# An antibody Fv against Orf26 of prophage PssSM-03

A tryptophan in a loop near the N-terminus marks the binding site on Orf26, a protein of the Pseudomonas prophage PssSM-03. All structures and binding outcomes here came from computation, not experiment.

Target sequence: MKIRALWGFKGVQAELKNATGQARAGEEFDVSDEYGHTLVGKGLAAEVDGKTAPKTTKQAKPEENK

Starting Fv: VH: QVQLVQSGAEVKKPGSSVKVSCKASGGTLNDFPLSWVRQAPGQGLEWMGWIISKAGKANYAQKFQGRVIITADESSNTAYMELNSLKSEDTAVYYCAKIDVIEGEGPLSLPTLILDIWGQGTMVTVSS VL: DIVLTQTPLSLPVSLGDQASISCRSSQSLVDDDGNTHLHWYLQKPGQSPKLLIYKASNRASGVPDRFSGSGSGTDFTLKISRVEAEDLGVYFCSQSLQLSAITFGAGTKLELK

Predicted structure:
Amino acid sequence: MKIRALWGFKGVQAELKNATGQARAGEEFDVSDEYGHTLVGKGLAAEVDGKTAPKTTKQAKPEENK
Amino acid sequence: QVQLVQSGAEVKKPGSSVKVSCKASGGTLNDFPLSWVRQAPGQGLEWMGWIISKAGKANYAQKFQGRVIITADESSNTAYMELNSLKSEDTAVYYCAKIDVIEGEGPLSLPTLILDIWGQGTMVTVSS
Amino acid sequence: DIVLTQTPLSLPVSLGDQASISCRSSQSLVDDDGNTHLHWYLQKPGQSPKLLIYKASNRASGVPDRFSGSGSGTDFTLKISRVEAEDLGVYFCSQSLQLSAITFGAGTKLELK
Repeated sequence: MKIRALWGFKGVQAELKNATGQARAGEEFDVSDEYGHTLVGKGLAAEVDGKTAPKTTKQAKPEENK
Repeated sequence: QVQLVQSGAEVKKPGSSVKVSCKASGGTLNDFPLSWVRQAPGQGLEWMGWIISKAGKANYAQKFQGRVIITADESSNTAYMELNSLKSEDTAVYYCAKIDVIEGEGPLSLPTLILDIWGQGTMVTVSS
Repeated sequence: DIVLTQTPLSLPVSLGDQASISCRSSQSLVDDDGNTHLHWYLQKPGQSPKLLIYKASNRASGVPDRFSGSGSGTDFTLKISRVEAEDLGVYFCSQSLQLSAITFGAGTKLELK
């Protein structure tokens, strides 16, 4: 599952596969599906479908609090 | 220090659209999330949505979903809020505000979002 | 959405009075790490809102120490120990616990008697 961080957060280094375990806003990661759904559910990340450019969003449905 | 300068007041007819601009200076728009908040005359504050330019993501308050579009133009360092299908109830001052993101300290901690720098506001009047 | 209820809606004072403003949330504003996502803004007449207090009790930069915030869970208070003329305006509480559904209280107008 590919995700993009919305905010800075401390993640699991084995999932993020980077030197620090730190995610920064706009960074993309390939993570397990379970971990990715946890990040999206907390509002820390959004799922990347690979179709849209990451620079600008025109309109998006607000995420519900989970 | 970041400053936000908004476009001038607008008078609109019902059924039309308005696009308010918010130019950042003293900082790069891509480096911070930006929120839009409106205030009807003599009323309270109403959050409309935010954009995270670095993540290519915008979210909207449910009340405005389908009528509001928030965008950012990195090359001009300017954000925009477009509100469609205007009604008299949309008469308000529209503010852009920088979100200061205070990162949480623990694993998967939620950020704290505060609106630390506000534009001067843009009056939008909707009347027939 | 989380509803914030402010009381009173209007608070007439004399200069030098102590003022107290209440904000009650429809649900707890404490996250899993124990951080509280309740903030206070002041809008002076003819001005944009300005941040006063964040995370219930932390003063923003440049805010005088006569302002203090307290509370936890669902019940929050903003206090002004000695009201000055520059403190007049409308005070809003706001929550950011819901990252995509920020909300504000209706405001409390601090005004001279």

Numbering runs sequentially along each chain. In the starting model, target W7 was surrounded by heavy P33, W50, I52, V101, P111 and L113, and by light L99. Each mutant was made from the current lead and compared with it.

## The CDR-H3 tip and CDR-H2

The first mutant was heavy P107V+L108I. P107 grazed target K10, while L108 lay against target F9, L39, K42 and L44 and formed a backbone hydrogen bond with K10. Computed binding went up, and both edits were kept. I108 preserved the leucine's contacts, V107 reached target G11, and heavy E103 gained contact with F9. The loop probably fitted more closely, though neither edit can be credited alone.

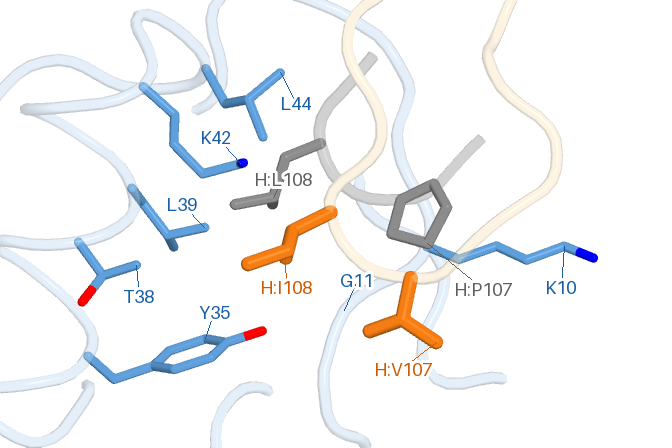
Heavy P107V+L108I near target K10, G11, L39, K42 and L44, with old side chains gray, new ones orange and target residues blue. These views use one predicted model apiece and draw its polar contacts as dashes; only those that persist from model to model count as bonds in the text.

Heavy G56R changed a CDR-H2 glycine whose backbone hydrogen-bonded to E63 in the target's C-terminal tail. This mutant ranked higher and became the current lead. The arginine kept that bond and touched target P54, while heavy K57 met E63. The added tail contact may have outweighed the like charge of nearby target R4.

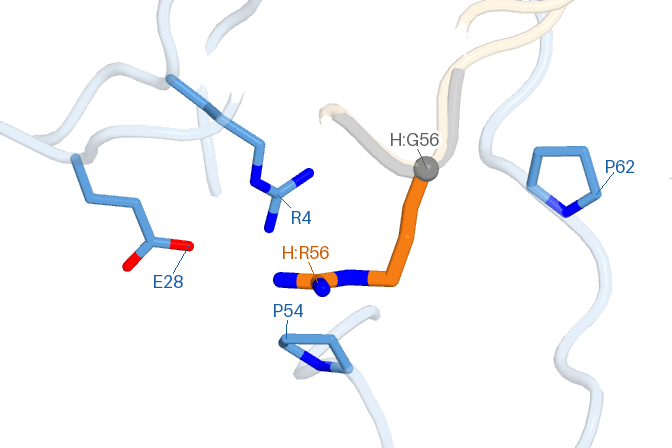
Heavy G56R with target R4, E28, P54 and P62.

## The walls around target W7

Heavy L113K replaced a CDR-H3 leucine resting on target W7. Computed binding went down sharply. The lysine still reached W7, but light L99 no longer did. A charge was probably poorly accommodated in this nonpolar enclosure.

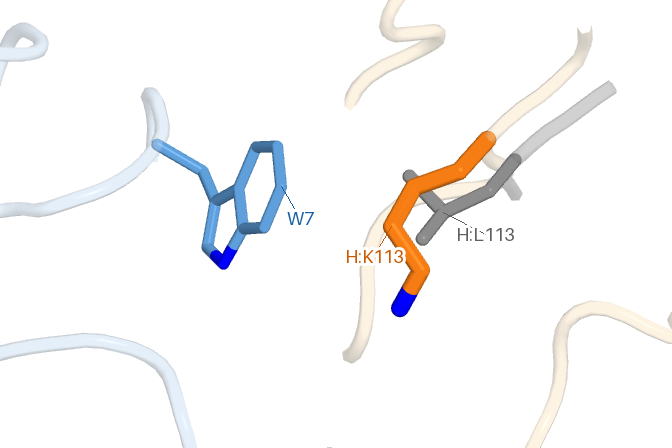
Heavy L113K beside target W7.

Heavy I51L+N59Y+L110H came together with light L99P. On the target, I51 touched P62, N59 hydrogen-bonded to N65, L110 lay against K42, and L99 met W7. The calculation strongly disfavored the combination. Y59 lost the hydrogen bond but reached target L6, H110 bonded to the K42 backbone, and P99 added target G43. These contacts did not explain the drop.

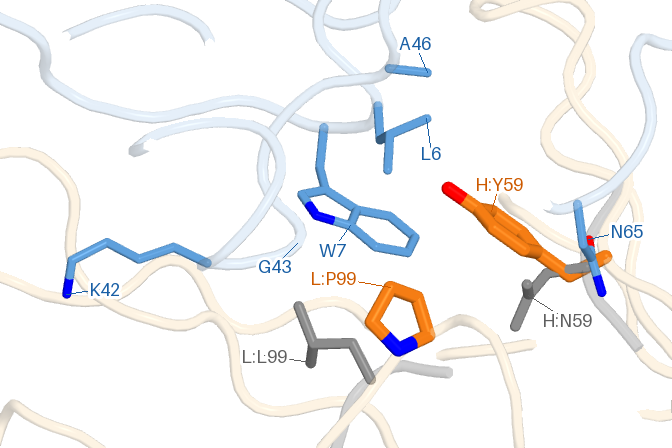
Light L99P and heavy N59Y with target L6, W7, G43 and N65.

Heavy I52L plus light L99K altered two neighbors of target W7, with I52 also touching target L6. The pair was predicted to weaken binding greatly. L52 lost L6 and K99 made no stable contact. Heavy A55 also lost its backbone hydrogen bond to target R4, and heavy K57 left target E63. Either edit could have loosened the enclosure.

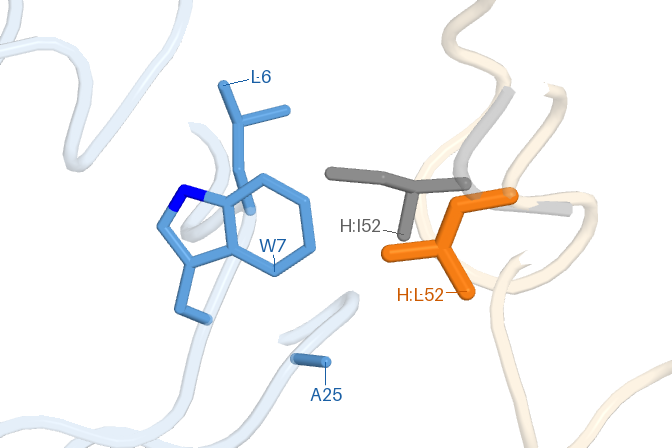
Heavy I52L with target L6, W7 and A25.

Heavy L113E plus light L99E put acids in place of two leucines that touched target W7. The mutant ranked far lower, and its binding mode could not be modelled reliably. Carboxylates are costly to bury and likely made poor partners for the indole ring.

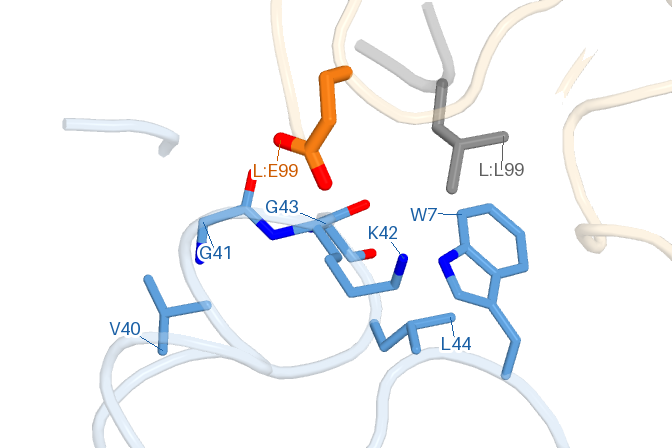
Light L99E, overlaid on the earlier pose, near target W7, K42 and G43.

## Along CDR-H3 and its neighboring loops

In heavy E105R+G106A+I108F+L113I, the original E105 and G106 only brushed target K10. I108 covered the target's F9, L39, K42 and L44 patch, and L113 touched W7. Computed binding went down steeply. F108 traded F9 and L44 for target Y35 and T38, and heavy E103 lost its hold on F9, although I113 still met W7. The larger ring may have displaced the loop, but its effect was not isolated.

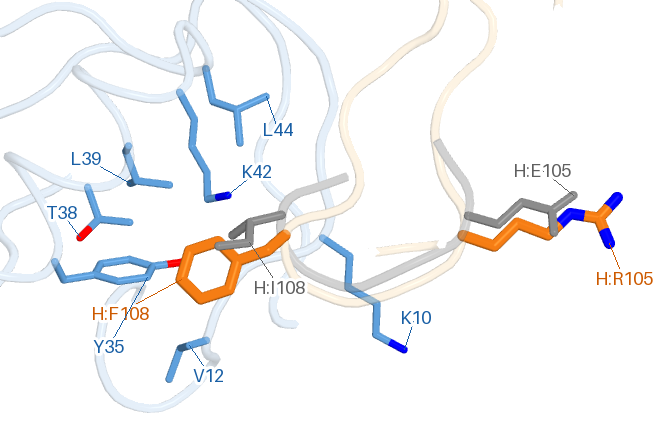
Heavy I108F and E105R with target K10, Y35, T38, L39 and K42.

Heavy E103Q neutralized a residue that lay along target G8 and F9 and hydrogen-bonded to Q22 and the F9 backbone. The ranking was essentially unchanged, so E103 stayed. Glutamine lost only the bond to F9, suggesting that neither this bond nor the charge was essential.

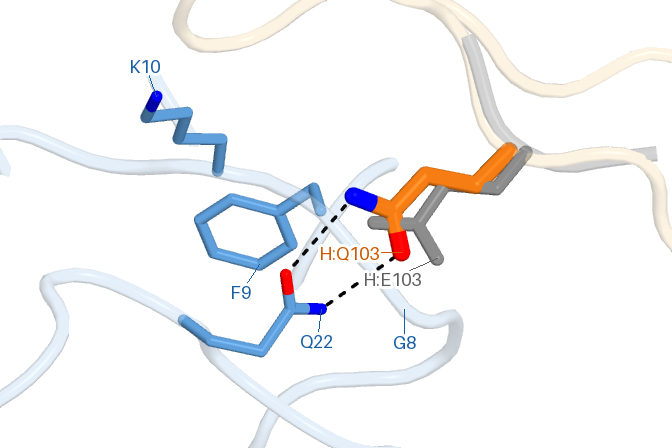
Heavy E103Q with target G8, F9 and Q22.

Heavy R56T+S109G+L113F was combined with light D32E. R56 contacted the target's tail, S109 skimmed target F9 and L44, L113 met W7, and D32 formed a salt bridge with target K42. The calculation heavily disfavored this mutant and gave no dependable complex. Crowding of W7 by F113 was one possible cause among several.

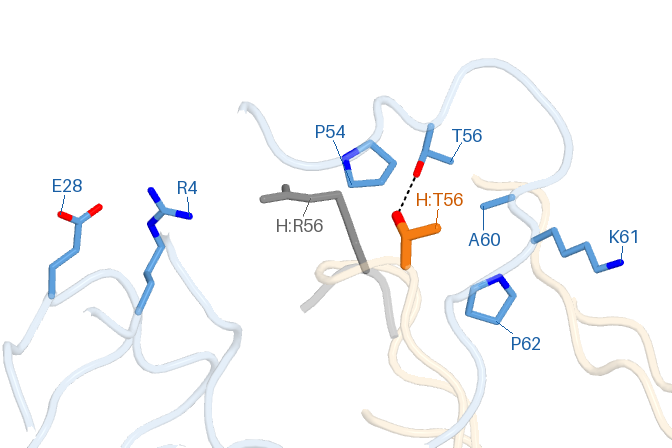
Heavy R56T with target R4, E28, P54 and P62.

Heavy D100F+I108T came with light N58I+I102P. Of the old residues, only I108 steadily touched the target, at the K10 backbone and the F9, L39, K42 and L44 patch. Computed binding went up, and all four edits entered the current lead. T108 gave up the patch but kept the K10 bond, adding hydrogen bonds to target Y35 and, through backbone, to K42. Heavy V107 reached target V12 and heavy L110 reached L44, while heavy D73 left target Q59. The new polar contacts plausibly helped, though the other edits, still out of contact, may have shaped the loops.

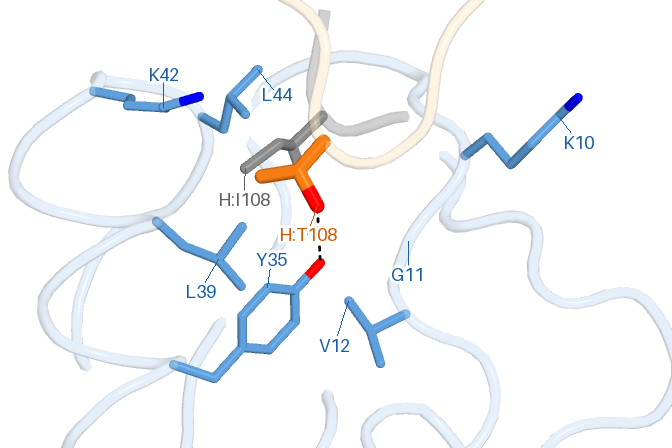
Heavy I108T with target K10, Y35, L39, K42 and L44.

Heavy P33N+K54R+P111Y was joined by light L99N. P33, P111 and L99 all lined target W7, L99 also touched target G43, and K54 rested on target A25. The mutant ranked far lower, with no trustworthy placement on the target. Polar or bulky replacements probably disrupted the tryptophan's enclosure.

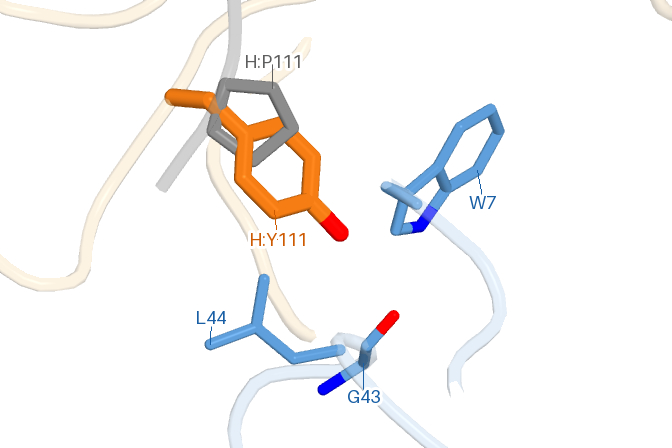
Heavy P111Y, overlaid on the earlier pose, near target W7, G43 and L44.

Heavy G106A+T108I changed the glycine skirting target K10 and the threonine bonded to target K10, Y35 and K42. It was predicted to weaken binding. I108 regained F9 and L39 but lost the Y35 and K42 hydrogen bonds, and heavy V107 slipped off target V12. This was consistent with a benefit from threonine, although G106A could also have restricted the loop.

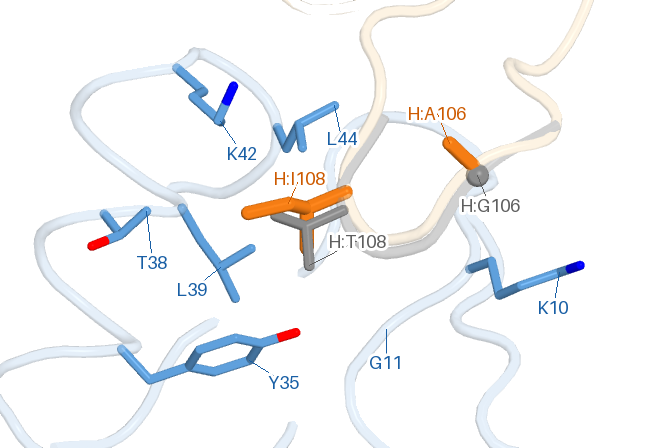
Heavy G106A+T108I with target K10, Y35, L39 and K42.

Heavy V107T exchanged a methyl for a hydroxyl on a side chain touching target K10, G11 and V12. Computed binding held about level, and valine was retained. Threonine kept G11 and V12, so a small branched shape may have mattered more than polarity.

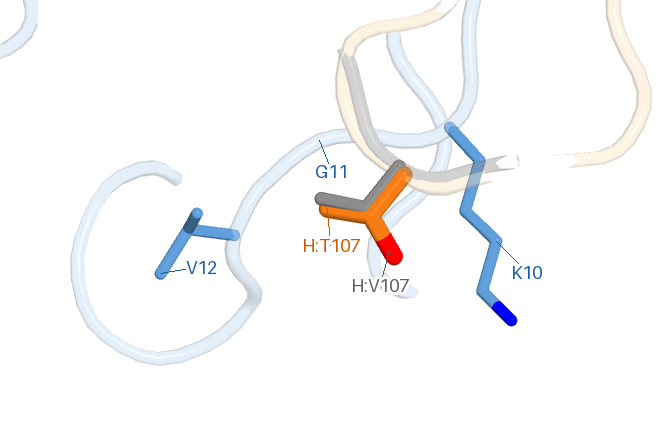
Heavy V107T with target K10, G11 and V12, the old binder overlaid on the new pose.

## Beside target L6 and W7

Heavy A55E lengthened a CDR-H2 residue that sat against target L6. It ranked far lower. The glutamate formed a salt bridge with target R4 and touched G26, but the Fv shifted, and both the contact from position 55 to L6 and that from heavy K54 to target A25 disappeared. The ion pair apparently came at the cost of overall fit.

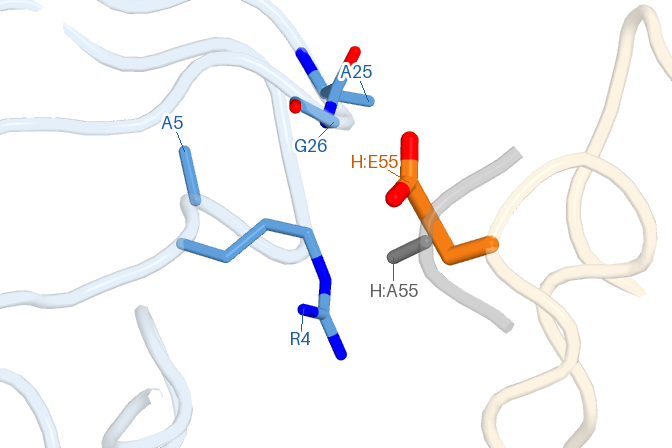
Heavy A55E with target R4, A25 and G26, the old binder overlaid on the new pose.

Heavy P111L replaced the CDR-H3 proline lying against target W7. Computed binding went down drastically, and the docking became uncertain. Since leucine is also nonpolar, the proline's compact shape or backbone restraint was probably what mattered.

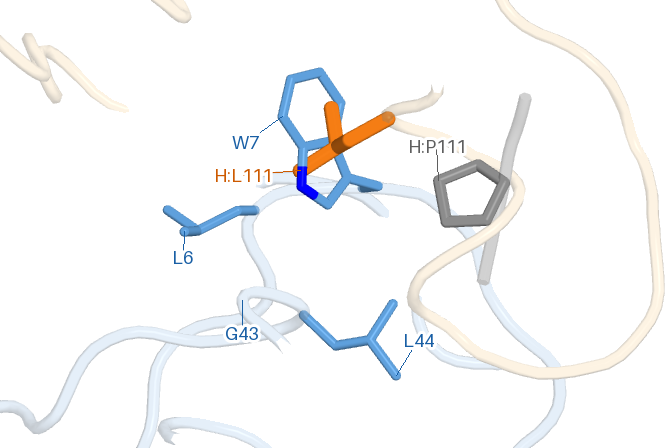
Heavy P111L, overlaid on the earlier pose, near target L6, W7, G43 and L44.

## The final interface

The best design carried heavy G56R+D100F+P107V+L108T and light N58I+I102P relative to the start. It ranked far higher than the starting Fv, and its interface was predicted with confidence.

Final Fv: VH: QVQLVQSGAEVKKPGSSVKVSCKASGGTLNDFPLSWVRQAPGQGLEWMGWIISKARKANYAQKFQGRVIITADESSNTAYMELNSLKSEDTAVYYCAKIFVIEGEGVTSLPTLILDIWGQGTMVTVSS VL: DIVLTQTPLSLPVSLGDQASISCRSSQSLVDDDGNTHLHWYLQKPGQSPKLLIYKASIRASGVPDRFSGSGSGTDFTLKISRVEAEDLGVYFCSQSLQLSAPTFGAGTKLELK

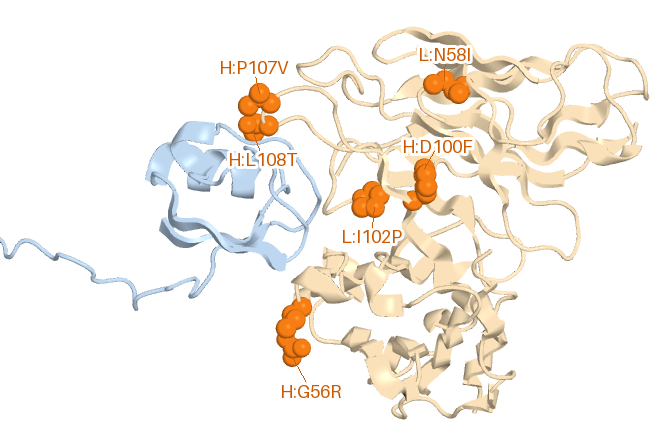
The final complex, with the target pale blue, the binder pale orange and side chains that differ from the start as orange spheres.

The predictions favor a snug, nonpolar enclosure for target W7, built from heavy P33, W50, I52, V101, P111 and L113 and light L99. Every mutant that altered this enclosure ranked far lower. Single edits argue most clearly for keeping the proline at heavy 111 and avoiding lysine at heavy 113. Next to target L6, heavy 55 appears to need a small side chain, even though a glutamate can reach target R4.

At the CDR-H3 tip, the models favor a small branched residue at heavy 107 against target G11 and V12. Heavy 108 bonds to the K10 backbone, and a threonine there adds target Y35, although that preference rests on combined edits. Heavy 103 accepts an acid or an amide facing target Q22, while heavy L110 and the light D32 salt bridge hold target K42. Arginine is favored over glycine at heavy 56, but its tail contacts were not among those defining the final interface, so it is a less certain guide.